# Substitutions in a minibinder against a Paenibacillus DUF1795 domain-containing protein

Target sequence: MAILKDAAYPFNGCEFEIILKEKEEEGIISTVFFRFGTSFPELKADISCLQKELISAFLDMKIIDTITPKVFTTQDPGLSIYYIPESPRNGIDDVLFRLIFVLDAGEINQYIATETGPALCLLVTKKQINSFVQEYINEMK

Starting binder sequence: QDYKFFFFTKDGKLYPLADLFGNSDYTLELAKYDPENRYLVFDVYDKDSDELVKTVTVDYSSLQ

Modelled complex:
Amino acid sequence: MAILKDAAYPFNGCEFEIILKEKEEEGIISTVFFRFGTSFPELKADISCLQKELISAFLDMKIIDTITPKVFTTQDPGLSIYYIPESPRNGIDDVLFRLIFVLDAGEINQYIATETGPALCLLVTKKQINSFVQEYINEMK
Amino acid sequence: QDYKFFFFTKDGKLYPLADLFGNSDYTLELAKYDPENRYLVFDVYDKDSDELVKTVTVDYSSLQ
Repeated sequence: MAILKDAAYPFNGCEFEIILKEKEEEGIISTVFFRFGTSFPELKADISCLQKELISAFLDMKIIDTITPKVFTTQDPGLSIYYIPESPRNGIDDVLFRLIFVLDAGEINQYIATETGPALCLLVTKKQINSFVQEYINEMK
Repeated sequence: QDYKFFFFTKDGKLYPLADLFGNSDYTLELAKYDPENRYLVFDVYDKDSDELVKTVTVDYSSLQ
């Protein structure tokens, strides 16, 4: 499993978790959790995709320091990740990104991408992204 | 607070959802998305028992 926590997690409890549920010959099933602290329910979903799609998206986030917003999406509808640079902040000496995780609603209906669905927004550092990506890749071995 | 549970549409609109469910004792799963009639359906589970407690229909065209 891999967990990415909001930079203000002690105050808001917001996090994204992804757990490998099942490997198949041509793909994987992962369980994702969008958590919004103790005051709100969590969102849980199973997504199905090619393993290489998630690995490629997460590796691109590790390698690419973008100055413009980017979107990473699996070809089968499931998870979309908006990767948005953020302004520097006092007391944080690392690059900041806003990540928007969107559970594509097409995953549960007709497997036709909608680019629309329930979403979680996190503010994270580049170091947090790098650690999360490494944790995810280690899990997939 | 900058980080809320919301419904994201491809035209970039955000619809706040968190106030509709009320507490952290639940786990939500999206059960239906109907863009023609502009509503969502969530299955709501109790975290401790894993039992389905209710289903909630959200007409997102009326949210602000």

All structures and effects on binding are computed estimates that have not been tested experimentally.

## Trial 1: Y3D/F8K

Y3D/F8K leaves predicted engagement comparable to that of the parent sequence, the best design so far. In the binder's N-terminal loop, D3 loses the tyrosine's hydrogen bond and packing with target R98. On strand 1, K8 still lies against target Y82 and V102, keeps the backbone hydrogen bond to G117 and adds a bond to the E115 backbone. Neither substitution is retained.

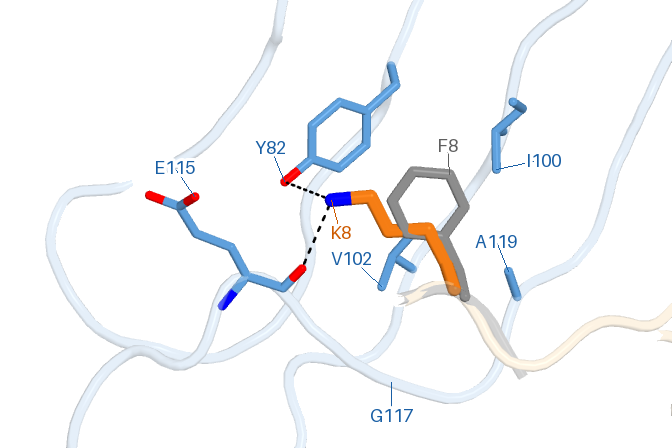
F8K near target Y82, V102, E115 and G117, with the old side chain gray, the new one orange and target residues blue. Dashes in these pictures mark polar contacts in a single prediction; some don't hold up in repeat predictions, and the text doesn't count them.

## Trial 2: F8K

The binder bearing F8K alone is predicted to bind about as well as the parent sequence, which stays. K8 leaves target V102 but contacts Y82 and bonds to the E115 and G117 backbones. An aromatic ring appears dispensable here.

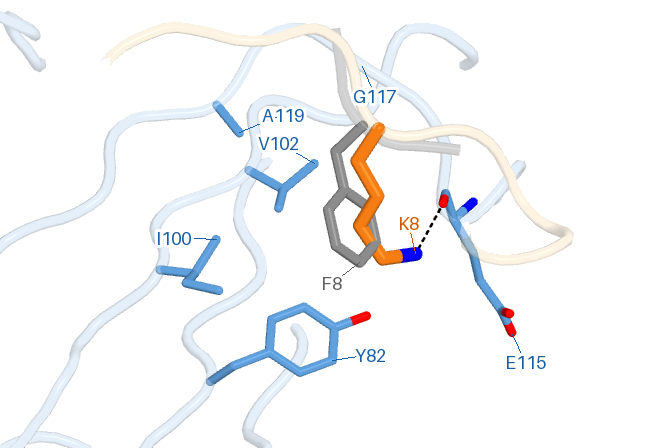
F8K with target Y82, V102, E115 and G117.

## Trial 3: Y33M

With Y33M in place, modeled engagement is essentially unchanged. On binder strand 3, methionine keeps the contact with target A105 and exchanges T116 for P118. A flexible hydrophobic side chain seems an adequate replacement, but it is not adopted.

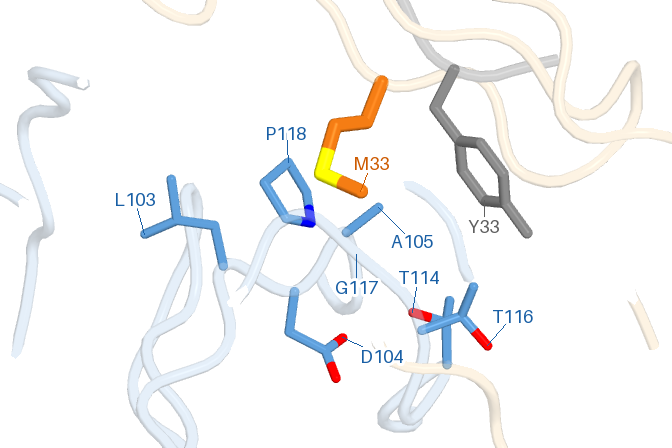
Y33M with target A105, T116 and P118.

## Trial 4: E29R

Predicted binding holds steady with E29R. This strand 3 residue rests against target K44 before and after, although arginine brings like charges together. Charge pairing here apparently matters little, and E29 is kept.

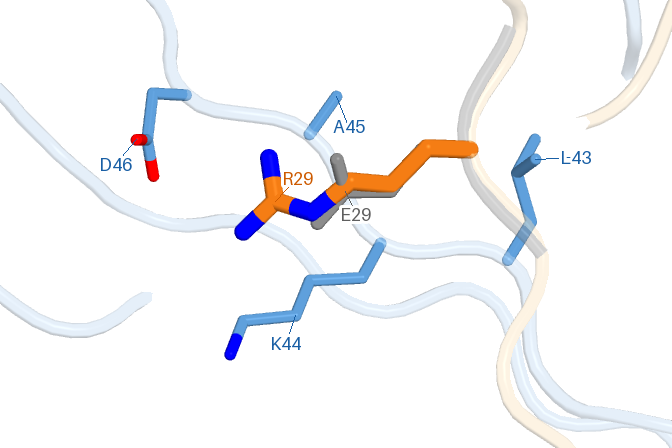
E29R beside target K44.

## Trial 5: S24G/L28I

S24G/L28I improves predicted engagement and becomes the parent sequence. The binder loop loses the serine's contacts with target T38. On strand 3, I28 preserves the packing against target P41 and L43 and the backbone hydrogen bonds to E42 and K44. Glycine may ease the loop's turn, and β-branched isoleucine suits a strand, but their contributions cannot be separated.

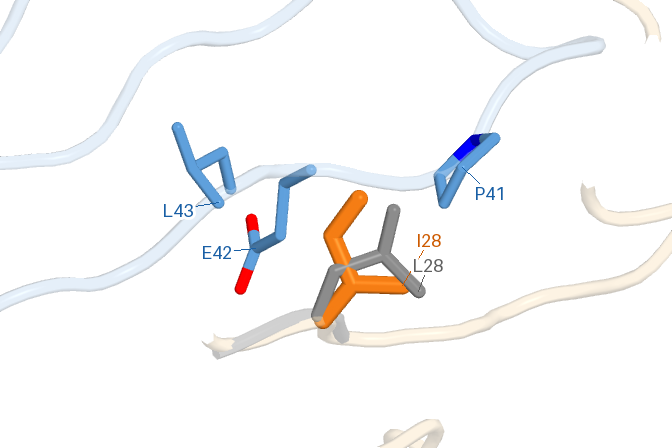
L28I with target P41, E42 and L43.

## Trial 6: E29Q/L30A

The binder bearing E29Q/L30A is predicted to bind far worse than the parent sequence, and both substitutions are dropped. No reliable bound arrangement emerges. Before the change, E29 contacts target K44, while L30 fills a hydrophobic patch formed by target A105, I108 and P118. Since position 29 tolerates arginine, truncating L30 is the likelier cause.

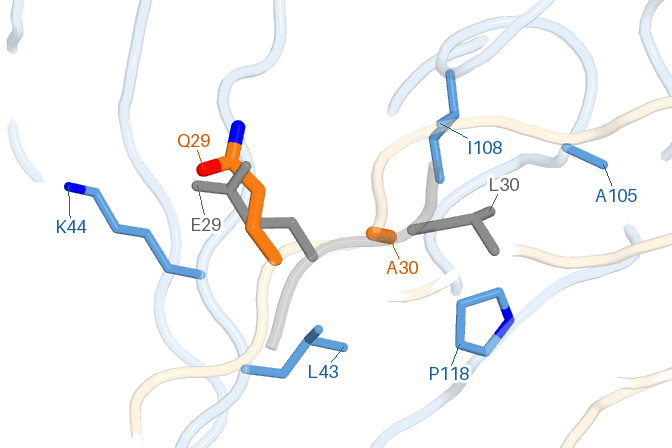
E29Q/L30A with target K44, A105, I108 and P118.

## Trial 7: F7Q/E29W

With F7Q/E29W in place, modeled engagement falls sharply, and the pair is rejected. On strand 1, F7 packs against target T116 and G117, whereas Q7 only grazes G117 and P118. W29 extends from target K44 to T31 and A45, but the binder shifts and Y26 loses its backbone bond to target E42. Either the lost ring or the added bulk could be responsible.

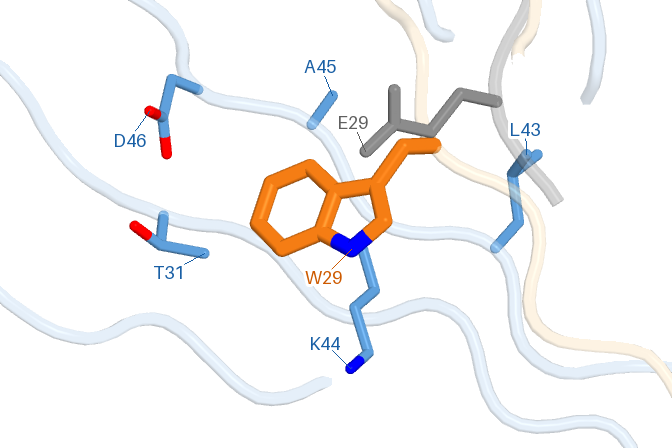
E29W with target T31, K44 and A45.

## Trial 8: N23D

Predicted binding is much weaker with N23D, so N23 stays. This loop residue goes from brushing target S39 to having no stable contact, too small a change to explain the result. Elsewhere, binder Y26 loses its backbone bond to target E42 and L30 leaves A105, suggesting that the new charge indirectly disturbs strand 3.

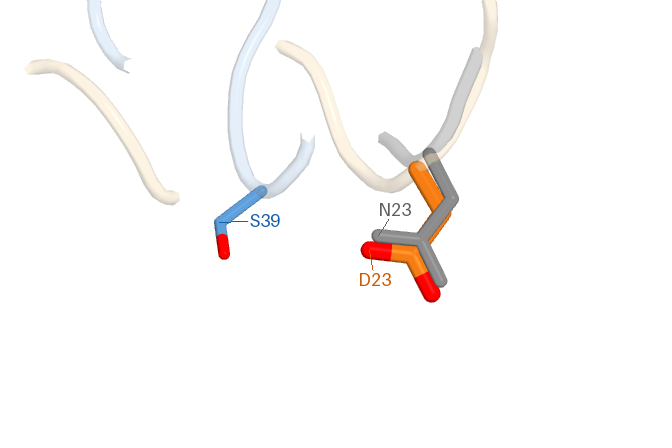
N23D near target S39.

## Trial 9: E29D/F42I

E29D/F42I greatly reduces predicted engagement and is discarded. The variant cannot be placed on the target with confidence. In the parent sequence, E29 touches target K44, and F42 reaches target P118 from strand 4. Isoleucine may be too short to cover that surface, although aspartate, which is poorly suited to strands, could also contribute.

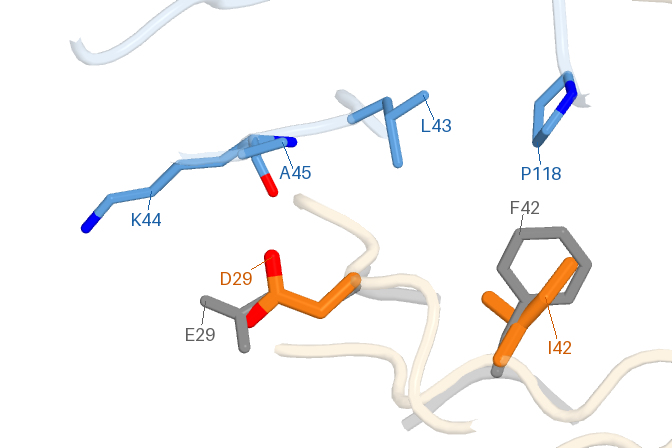
E29D/F42I with target K44 and P118.

## Trial 10: F8L/Y26P

The binder bearing F8L/Y26P is expected to bind far worse than the parent sequence, and its position is unresolved. F8 originally contacts target Y82 and V102, while Y26, on strand 3, lies against target P41 and pairs with the E42 backbone. Proline lacks an amide hydrogen and distorts strands, making it the stronger suspect. The pair is not kept.

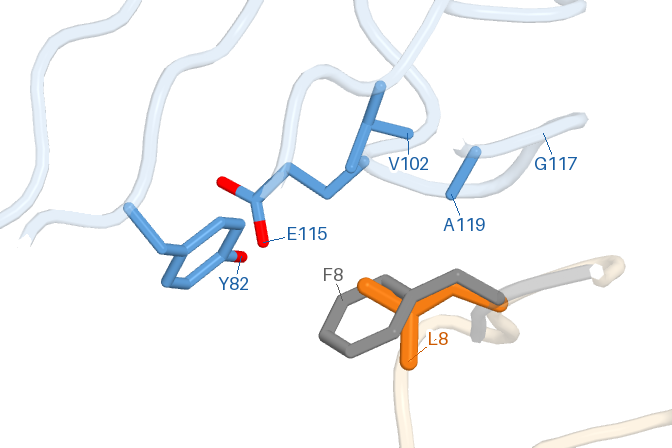
F8L with target Y82, V102 and G117.

## Trial 11: K10I/A31S

With K10I/A31S in place, predicted engagement is much poorer, and the parent sequence stands. No dependable complex is obtained. Loop residue K10 had packed against target E115 and bonded to T116 through its backbone, while A31 on strand 3 only skimmed target I108. Isoleucine may suit this polar loop poorly, but its effect is not isolated.

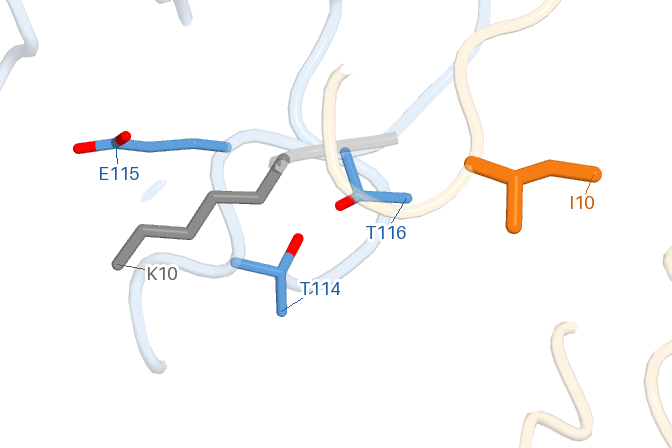
K10I, overlaid on the earlier design's pose, with target T114, E115 and T116.

## Trial 12: K32F

Predicted binding worsens greatly with K32F, which is rejected. On strand 3, lysine makes marginal contact with target I108, and phenylalanine finds no steady partner. Binder F21, Y26 and L30 lose interactions with target P41, E42 and A105, respectively. The harm therefore seems indirect, perhaps arising from altered strand placement.

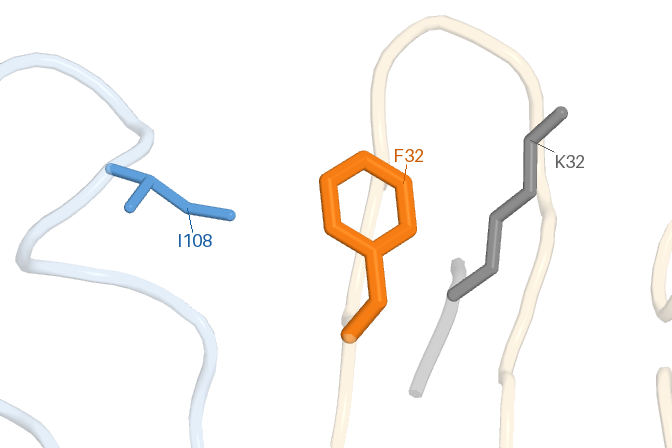
K32F near target I108.

## Trial 13: K4Q

K4Q reduces predicted engagement and is not adopted. In the N-terminal loop, K4 forms a salt bridge with target D6, packs against C14 and bonds to C121 backbone to backbone. Q4 gives up these interactions and only grazes target F36 and A119. Removing a positive charge near target R98 apparently does not compensate.

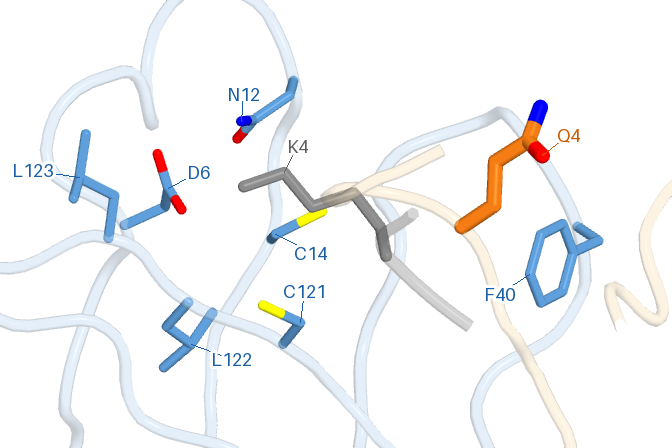
K4Q with target D6, C14 and C121.

## Trial 14: L17F/K32Q

The binder bearing L17F/K32Q is predicted to bind far worse than the parent sequence, which remains. The larger F17 in the loop packs against target P118, which leucine only brushes, while Q32 loses the light contact with target I108. Binder F21 and Y26 again lose their interactions with target P41 and E42. The resemblance to K32F implicates the loss of lysine without excluding L17F.

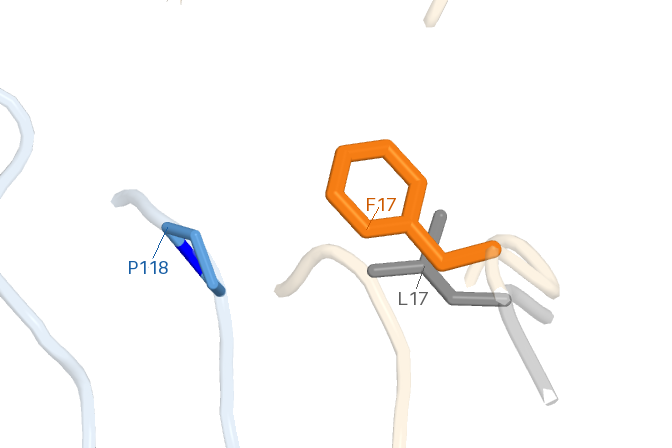
L17F beside target P118.

## Trial 15: K10R/I28Q

With K10R/I28Q in place, modeled engagement drops steeply, and neither substitution is retained. The binding geometry is uncertain. R10 preserves the charge of a residue that contacted target E115 and T116, whereas Q28 puts a polar amide where isoleucine covered target P41 and L43. The latter is the more plausible cause.

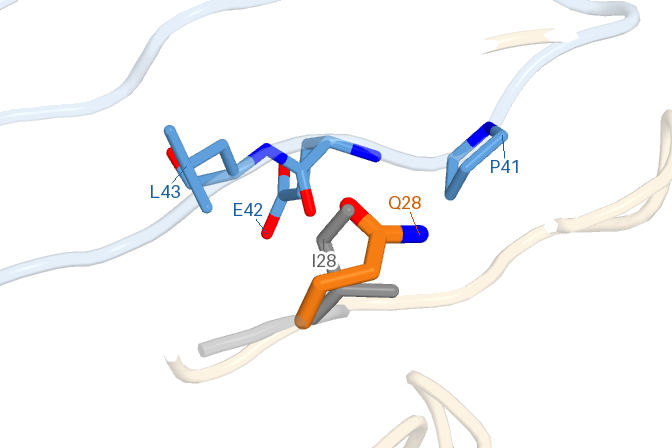
I28Q, overlaid on the earlier design's pose, with target P41, E42 and L43.

## Trial 16: F8L

Predicted binding improves with F8L, and this variant becomes the parent sequence. L8 keeps the contact with target Y82 and the backbone bond to G117 but no longer reaches V102. Binder F5 and A18 gain contacts with target F34 and F36, respectively, while K10 loses some of its own. Leucine may let the binder settle more favorably, and the result points to Y26P as the problem in trial 10.

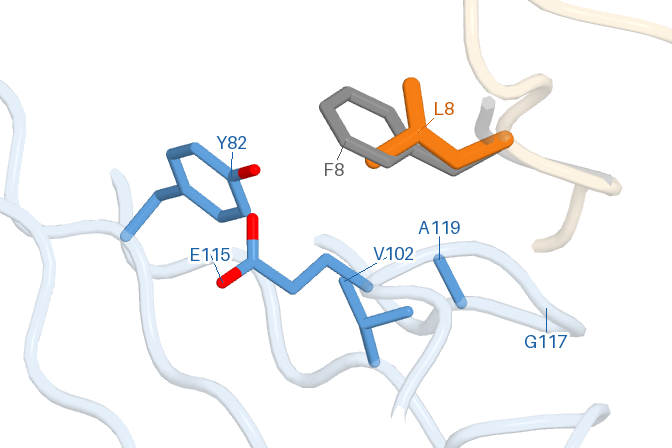
F8L with target Y82, V102 and G117.

## Trial 17: L8F/F42S

L8F/F42S greatly reduces predicted engagement and is discarded. S42 loses the ring's packing against target L43 and P118. The binder shifts, and the restored F8 meets target E115 instead of Y82. Reversing F8L probably costs something, but earlier designs accommodate F8, so the lost hydrophobic bulk at position 42 likely adds to the decline.

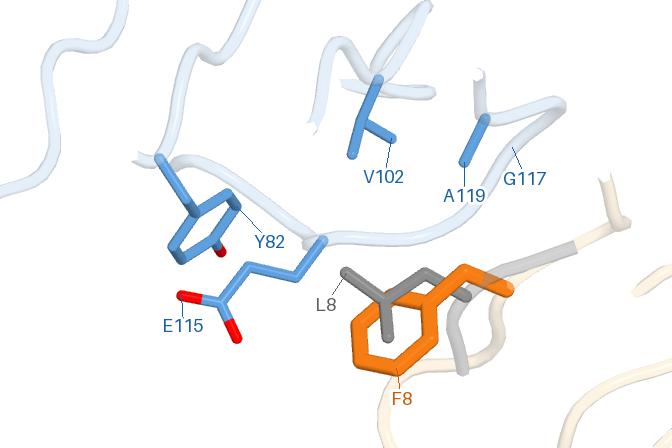
L8F with target Y82, E115 and G117.

## Trial 18: K4N/D19N

The binder bearing K4N/D19N is predicted to bind better than the parent sequence and replaces it. Like Q4, N4 forgoes the salt bridge to target D6, but it retains the C14 packing and C121 backbone pairing and adds a side-chain hydrogen bond to the C121 backbone. The shorter amide may fit this site better. Loop residue 19 only grazes target F40 in either form, though its contribution cannot be excluded.

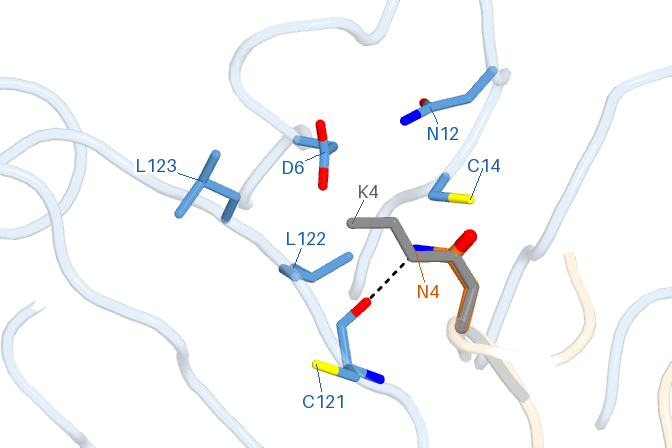
K4N with target D6, C14 and C121.

## Final design and target preferences

The best design carries K4N/F8L/D19N/S24G/L28I and is predicted to bind far better than the starting binder, with a confidently modeled interface.

Final binder sequence: QDYNFFFLTKDGKLYPLANLFGNGDYTIELAKYDPENRYLVFDVYDKDSDELVKTVTVDYSSLQ

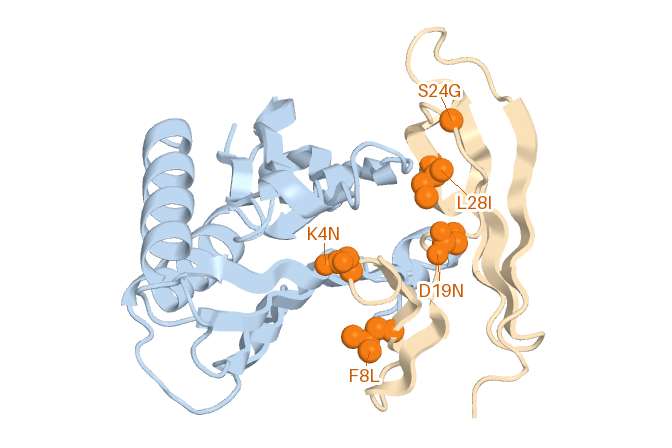
The final complex, with the target pale blue, the binder pale orange and side chains that differ from the start shown as orange spheres.

The predictions favor a binder that pairs with two target strand edges. Binder N4, F6 and L8 bond to the backbones of target C121, A119 and G117, while Y26 and I28 pair with target E42 and K44. Position 4 appears to suit a short amide, position 8 prefers leucine to phenylalanine, and position 26 should remain capable of strand pairing.

Hydrophobic side chains are favored around these edges: binder F5 against target F34, F36 and L43; F6 against I100; F7 against T116; I28 against P41 and L43; L30 against A105 and I108; and F42 against P118. Position 33 accepts tyrosine or methionine, and position 29 either glutamate or arginine.

The models argue against proline at binder position 26 and smaller or polar residues at 7, 28, 30 and 42, although that evidence comes from paired substitutions. They also disfavor K4Q, N23D and K32F, the last two showing that residues with little direct contact can still matter.